# Substitutions in a nanobody against an archaeal oxidoreductase

The target is an NADPH-dependent oxidoreductase from Archaea.

Target sequence: MGKVAIWAASTGKNMELAEKFADELKLQGHEADIVDLCGLEFPLFSPKLAATIMPLDGMADLMLRLSSADAWVVCAPEYNGLNPPSLANTVAWLSKEGDDFRALFNEKPVGLATASGGGGEYVITAMRMQFAYLGCTVVGRVVISKSWKEANPESITAVVDSLNKLIS

Starting nanobody, numbered sequentially rather than by an antibody scheme: QVQLVESGGGLVQAGGSLRLSCAASGFTVSKYHNAWYRQAPGKQRELVAAILPSGSLSYADFVKGRFTISRGNAKNTVYLQMNSLSVEDTAVYYCATIPIRGGRRGREYWGQGTQVTVSS

Computed backbone of the complex, before any changes:
């Protein structure tokens, strides 16, 4: 029993995938909080902008939701073989909060998922690299849902089961 | 011992003001997210305002312009100044602190709540 935040990095299929994760988490007795990254409307990050515009509207709410969660699930599309701008931009802004940019991420259990039109393996690889670099504990099982083949429900359960073992 | 104690609630007429205080002991409030939540009878608890260690602020849409969250530097206290109160603001108000942390250990701390009642 815990709280899990689900990062939805697009409004279509990855939001639907986020909702499937939320259903599984609730079935297993967790609270689920879907964070719509597209709805944050943070400006495009740059060091110059960060030096002049902080504090950023909406950041305190985001930080509270992510910090209070015992684990995360990230649902992101594969855009041109890589992370979507919504995800990359959000991580960039999060890293500017406080004196220690790793404080939010260190040892946070994270599950990775994608609903992508074709492959999905590239965005999974990119996300694994980034979240591991930041210090997260990224679970080995992933969910890849394709436009012509929905993800196996057992894969969603497997990711949640892995997160449960890390949530104490 | 770690403790949060809210005060400043009470009965107030619509249009009036209240200042809520959340005094902390056993830890430093400026190292955490500080937030005020409220819960009206029959409703879910909802965020009112938050302040980060960096000073970044967030307000719920329903309170923008009327309420101000702040911290007292020397008093280890978080405040919520509430102006232009309406009957819809009637609720129990809770202060909370959440560490900026990754996985394992950090605890959320919550006060016991203070009642705010706005009469028409």
């Amino acid at each position: 029993m815990g709280k899990v935040a689900i990062w939805a990095a697009s409004t279509g299929k990855n939001m639907e995938l986020a909702e499937k994760f939320a259903d599984e988490l609730k079935l297993q007795g967790h609270e689920a909080d879907i964070v719509d990254l597209c709805g944050l409307e943070f400006p495009l990050f740059s060091p110059k902008l960060a030096a002049t515009i902080m504090p950023l509207d909406g950041m305190a709410d985001l930080m509270l939701r992510l910090s209070s969660a015992d684990a995360w699930v990230v649902c992101a599309p594969e855009y041109n073989g890589l992370n979507p701008p919504s995800l990359a931009n959000t991580v960039a802004w999060l890293s500017k909060e406080g004196d220690d940019f790793r404080a939010l991420f260190n040892e946070k259990p994270v599950g990775l998922a994608t609903a992508s039109g074709g492959g999905g393996e590239y965005v999974i690889t990119a996300m694994r690299m980034q979240f591991a670099y930041l210090g997260c504990t990224v679970v080995g099982r992933v969910v890849i849902s394709k436009s012509w083949k929905e993800a196996n429900p057992e894969s969603i359960t497997a990711v949640v089961d892995s997160l449960n073992k890390l949530i104490s | 011992q770690v403790q949060l104690v809210e005060s400043g609630g009470g009965l107030v007429q619509a249009g009036g003001s209240l200042r809520l205080s959340c005094a902390a002991s056993g830890f430093t409030v400026s190292k955490y997210h500080n937030a005020w939540y409220r819960q009206a009878p029959g409703k879910q608890r909802e965020l009112v305002a938050a302040i980060l260690p960096s000073g970044s602020l967030s307000y719920a849409d329903f309170v923008k312009g009327r309420f101000t969250i702040s911290r007292g530097n020397a008093k280890n206290t978080v405040y919520l100044q509430m102006n232009s109160l309406s009957v819809e603001d009637t609720a129990v108000y809770y202060c909370a602190t959440i560490p900026i942390r990754g996985g394992r250990r950090g605890r959320e701390y919550w006060g016991q709540g203070t009642q705010v009642t706005v009469s028409s």

All structures and binding effects described here are computed, and none has been measured.

## Round 1: G102S

Is G102S, in the binder's CDR3 loop, predicted to strengthen binding? No, modelled binding gets weaker, and the starting design remains the incumbent.

The backbone of G102 hydrogen-bonds to target K108 and to the backbone of target A103. The serine variant cannot be placed reliably on the target, so we can only suspect that this close approach leaves little room for a side chain.

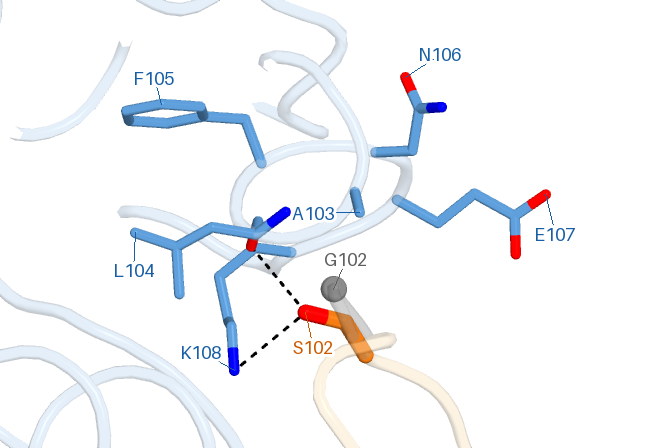
G102S is shown with the old residue in gray, the new side chain in orange and target residues A103 through K108 in blue. Only one of the repeated predictions is pictured each time, with dashes for its possible hydrogen bonds; the text counts only contacts that most of the models share.

## Round 2: P99A

Is the P99A variant predicted to strengthen or weaken binding? It is predicted to weaken it, so proline stays.

P99 in CDR3 only grazes target S67, and the alanine variant yields no trustworthy pose. Proline restricts the backbone, so its value may lie in shaping the loop.

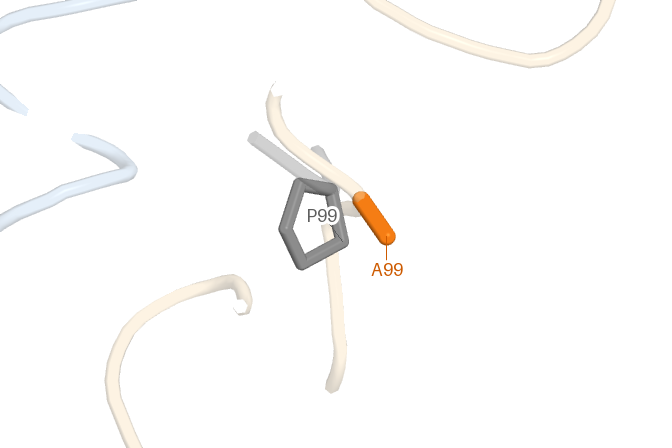
P99A is shown with no target residue near enough to draw.

## Round 3: R104N

May I ask whether R104N is bad news for binding? It is predicted to be neither good nor bad, and the incumbent stands.

R104 in CDR3 rests against target E107 and forms a salt bridge with it. Asparagine instead hydrogen-bonds to the backbone of target I167, perhaps an even trade.

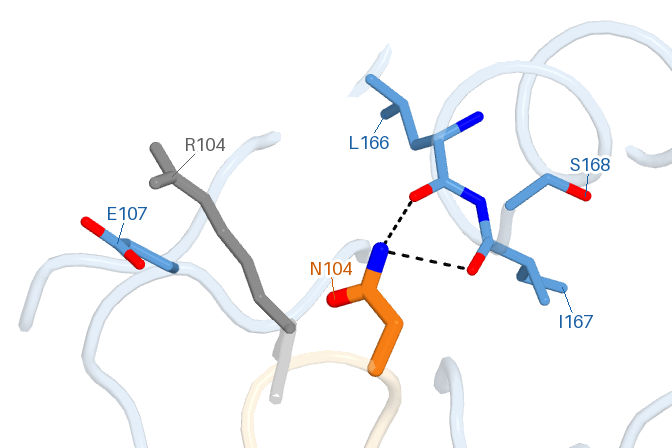
R104N is shown with target E107, L166, I167 and S168.

## Round 4: H33I

For the H33I variant, in which direction does predicted binding move? Upward: it improves, and this variant becomes the incumbent.

Both histidine and isoleucine at this CDR1 position lie against M63 and L64 on a target helix. With the partners unchanged, the likely explanation is that a nonpolar side chain suits this greasy patch better than a polar ring.

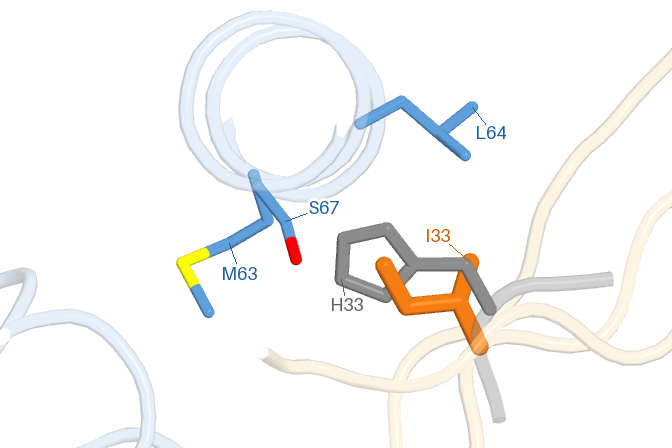
H33I is shown with target M63, L64 and S67.

## Round 5: G102L

True or false: would G102L outperform the incumbent in binding? False, it is predicted to underperform by a wide margin.

Leucine leans on target S68 but gives up glycine's backbone hydrogen bonds to target A103 and K108. Binder P99 and R101 lose their bonds to target S67, though R101 gains contact with target N106. The added bulk seems to unseat the loop.

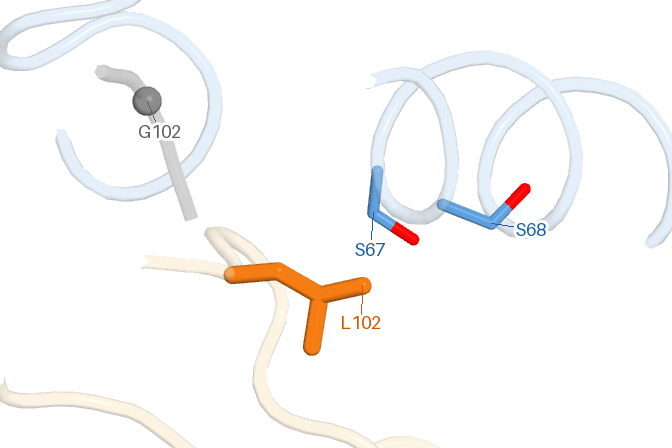
G102L is shown with target S67 and S68, the old binder laid onto the new pose.

## Round 6: L52F

How does L52F compare with the incumbent? It probably matches it in predicted binding, and leucine is kept.

L52 in CDR2 nestles among target M59, A60, M63 and E97, and phenylalanine exchanges M59 for L64. Binder S54, S56 and S58 gain contacts, while binder I33 loses target M63 and L64, and framework L47 also loses L64. These changes may cancel out.

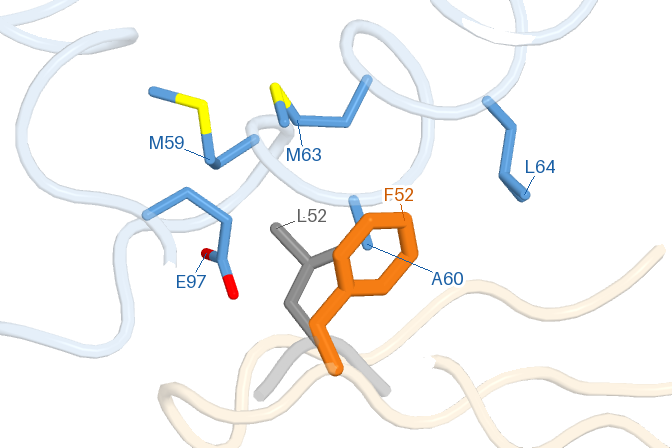
L52F is shown with target M59, A60, M63, L64 and E97.

## Round 7: G106L

Does G106L strengthen binding to the target? Yes, it is predicted to, and it joins H33I in the incumbent.

Neither glycine nor leucine at this CDR3 position keeps a lasting contact with the target, so contacts do not explain the gain. Replacing a flexible glycine might steady the loop.

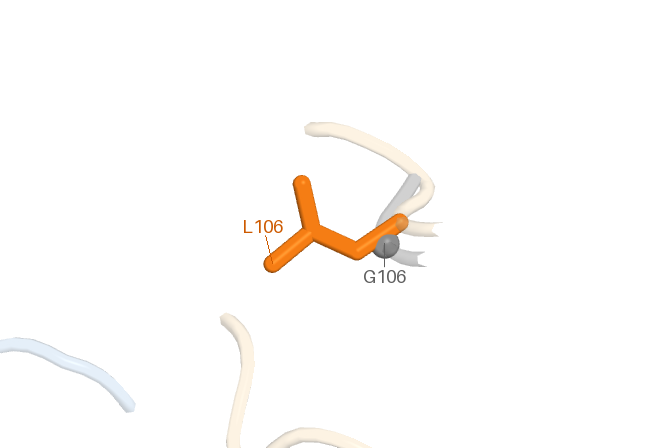
G106L is shown with no target residue within drawing range.

## Round 8: R101I

Should we expect R101I to strengthen or weaken binding? It is predicted to weaken it greatly, so arginine stays.

R101 in CDR3 forms a salt bridge with target D70 and hydrogen bonds with target S67, S68 and K108. Isoleucine keeps only the bond from its backbone to S67, and binder S58 loses its bonds to the backbone of target A60 and D61. Arginine's polar network apparently outweighs any repulsion from the positive K108 nearby.

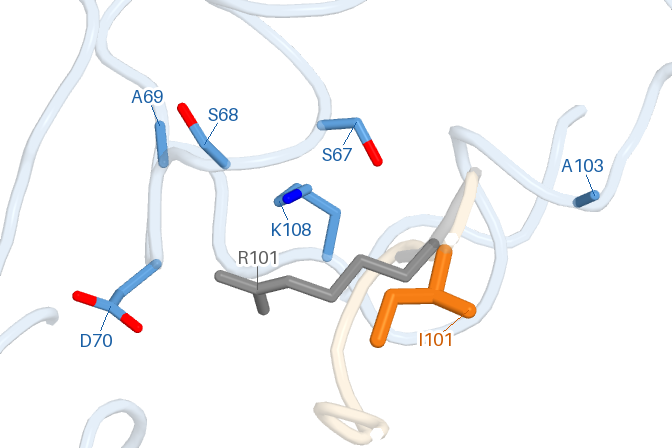
R101I is shown with target S67 through D70, A103 and K108.

## Round 9: G103R

If you don't mind my asking, is G103R bad news for binding? Yes, the prediction is very bad news, and glycine stays.

Arginine preserves this CDR3 position's backbone bond to target N106, adds packing against target E107 and P109, and bonds to the backbone of target L166 and S168. However, binder S58 loses its hydrogen bonds to target A60 and D61, and binder R101 its bond to target S68. The new contacts may come at the cost of fit elsewhere.

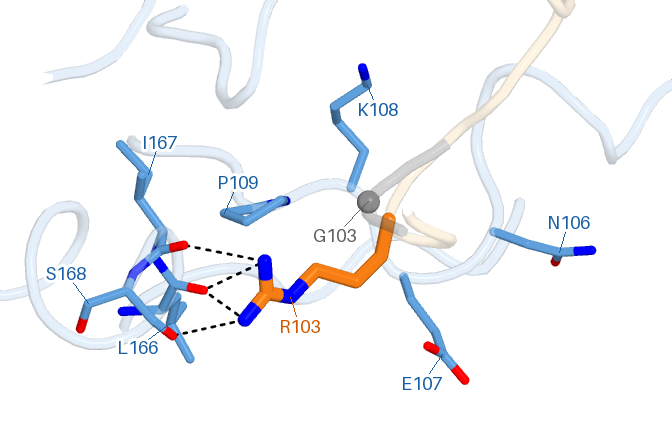
G103R is shown with target N106 through P109 and L166 through S168.

## Round 10: G102L and R104N

With G102L and R104N together, which way does predicted binding go? Downward: it deteriorates sharply, and neither is adopted.

L102 lacks glycine's backbone bonds and merely brushes target S67, S68 and A69, while N104 loses arginine's contact with target E107. Binder S58 and P99 also lose hydrogen bonds. Given each substitution's earlier result alone, G102L is the likelier cause.

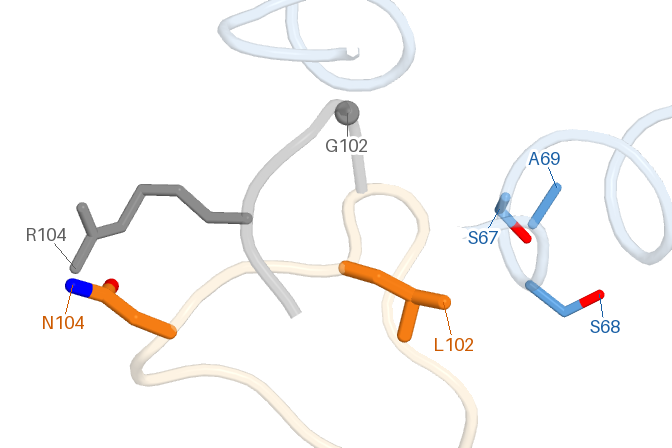
G102L and R104N are shown with target S67, S68 and A69, the old binder laid onto the new pose.

## Round 11: G102D

True or false: would G102D bind better than the incumbent? False, it is predicted to do far worse.

Aspartate forfeits the backbone bonds to target A103 and K108 and only skims target N106. The binder shifts, and its S56 and S58 lose contacts with the target helix. Both size and charge could be at fault.

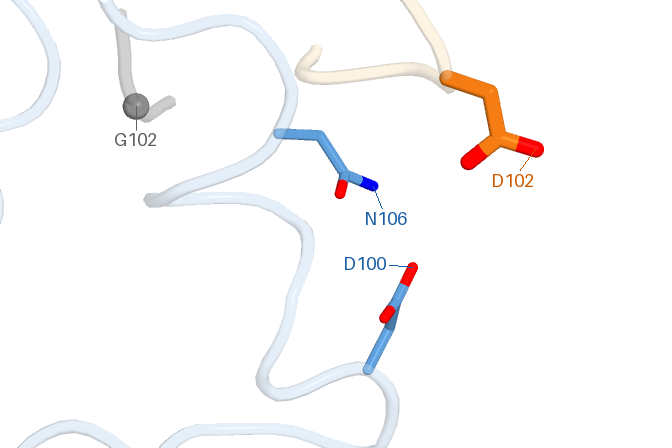
G102D is shown with target D100 and N106, the old binder laid onto the new pose.

## Round 12: L52I

How would you rate L52I against the incumbent? Its computed binding is probably a match, so the incumbent is unchanged.

Isoleucine touches the same target residues as leucine: M59, A60, M63 and E97. This spot appears tolerant of different nonpolar shapes, as phenylalanine also suggests.

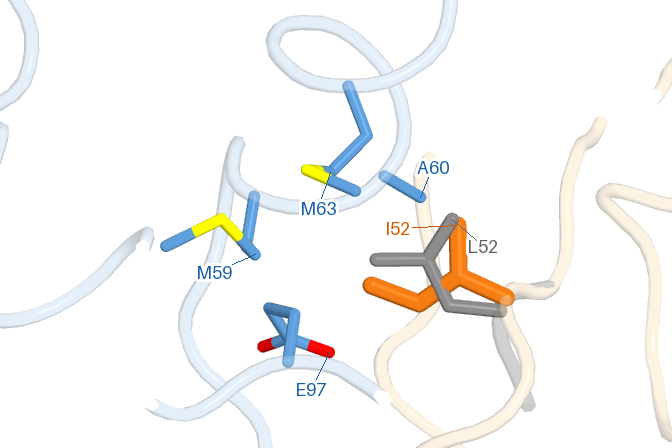
L52I is shown with target M59, A60, M63 and E97.

## Round 13: G55F and S58K

Do G55F and S58K, both in CDR2, strengthen binding? Yes, modelled binding strengthens, and both enter the incumbent.

Where glycine hardly reaches target P55, phenylalanine packs against it, a common pairing of aromatic and proline rings. Lysine trades serine's bonds to the backbone of target A60 and D61 for a salt bridge with the acidic D61. Binder S54 gains a backbone bond to target E97, while binder L47 and I98 lose target L64, and binder P99 its bond to target S67. Neither substitution is tried alone, so the credit cannot be divided.

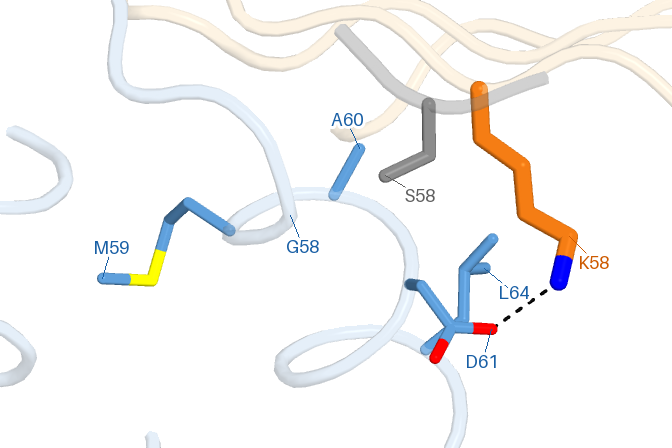
S58K is shown with target G58 through D61 and L64.

## Round 14: S56D

Is S56D predicted to strengthen or weaken binding? It is predicted to weaken it, and serine stays.

S56 in CDR2 hydrogen-bonds to the backbone of target L56 and A60. Aspartate keeps the L56 bond and packs against target L56 and M59, but loses the A60 bond and brings negative charge near target E97. Either drawback could contribute.

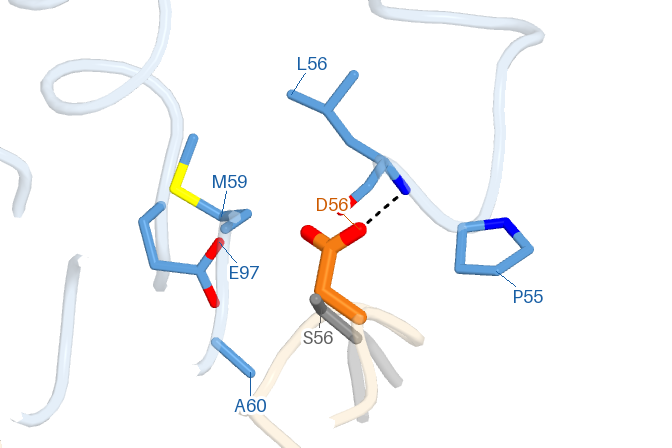
S56D is shown with target P55, L56, M59, A60 and E97.

## Round 15: S56I

May I ask if S56I is bad news for binding? Yes, predicted binding falls far below the incumbent's.

Isoleucine touches target M59 but cannot make serine's side-chain hydrogen bonds. Since aspartate keeps some bonding and suffers less, these bonds seem to matter more here than packing.

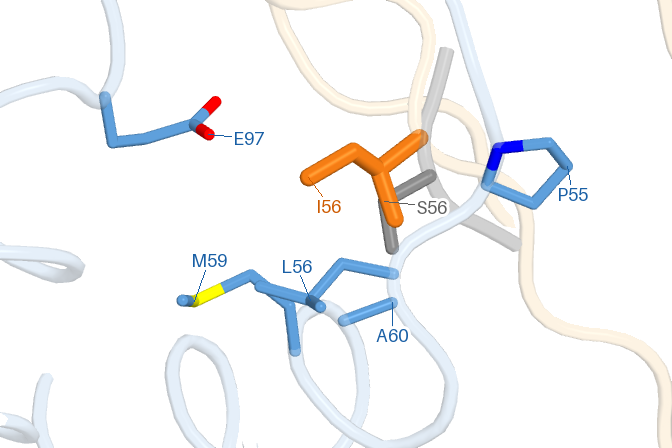
S56I is shown with target P55, L56, M59, A60 and E97.

## Round 16: L52H

For the L52H variant, what is the direction of any change in predicted binding? Steeply downward, so leucine remains.

Leucine sits against target M59, A60, M63 and E97, whereas the histidine variant has no dependable pose to inspect. Because phenylalanine is tolerated, polarity is a more plausible problem than ring size.

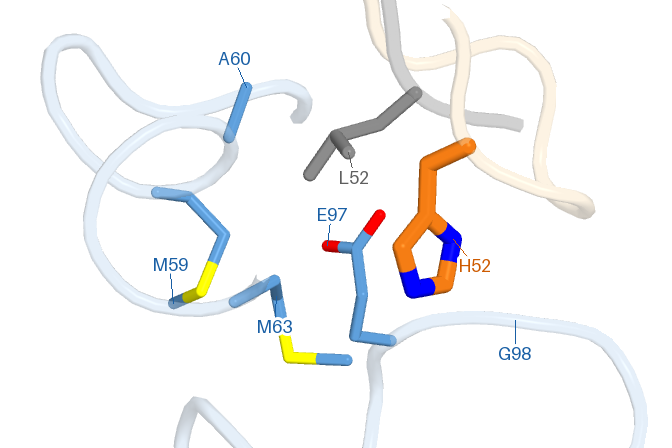
L52H is shown with target M59, A60, M63, E97 and G98.

## Round 17: G102S

True or false: made in the present incumbent, would G102S improve on its binding? False, it is predicted to underperform badly.

Serine hydrogen-bonds to target K108, but glycine's backbone bonds disappear. So do binder R101's bonds to target S67 and binder S54's backbone bond to target E97. A new salt bridge from binder K31 to target D99, and R101 resting on target A103, apparently cannot compensate.

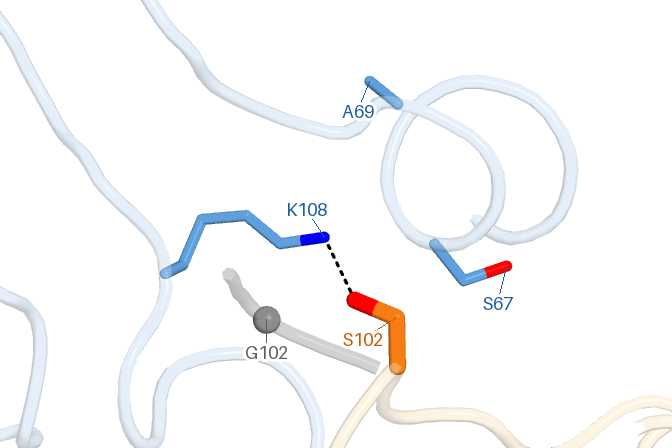
G102S is shown with target S67, A69 and K108, the old binder laid onto the new pose.

## The design with H33I, G55F, S58K and G106L

The best design overall is the incumbent from round 13. It is predicted to bind far better than the starting nanobody, and its interface is modelled with confidence.

Final sequence: QVQLVESGGGLVQAGGSLRLSCAASGFTVSKYINAWYRQAPGKQRELVAAILPSFSLKYADFVKGRFTISRGNAKNTVYLQMNSLSVEDTAVYYCATIPIRGGRRLREYWGQGTQVTVSS

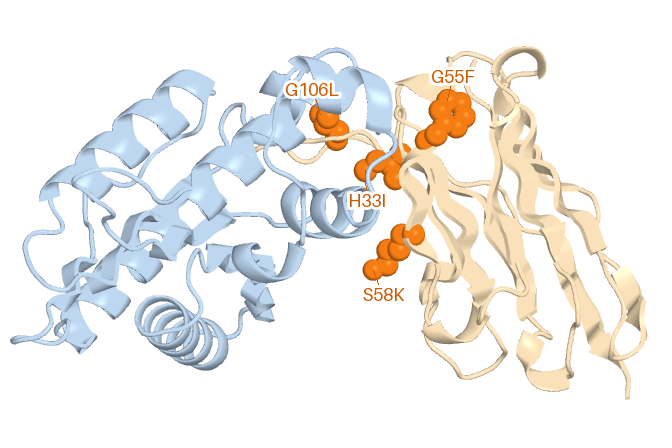
The whole final complex is shown with the target in pale blue, the binder in pale orange and the side chains that differ from the start as orange spheres.

## What this target wants from a binder

The predictions favor nonpolar side chains against the target's helical patch at M59, A60, M63 and L64. On the binder, that means isoleucine at 33 and leucine, isoleucine or phenylalanine at 52, with I100 spanning target M63, A103 and L104.

Around this patch, they favor a small hydrogen-bonding serine at binder 56, and F55 together with K58, facing target P55 and D61 respectively. Binder S54 adds hydrogen bonds to target E97.

In CDR3, they favor proline at 99, arginine at 101 to reach target D70, and glycines at 102 and 103, whose backbones pair with those of target A103 and N106. Binder position 104 tolerates asparagine, and leucine at 106 helps without steady target contact.

The predictions argue against replacing binder G102, where serine, leucine and aspartate all fare worse. They also disfavor histidine at 52, aspartate or isoleucine at 56, alanine at 99, isoleucine at 101 and arginine at 103, despite the extra contacts that this arginine makes.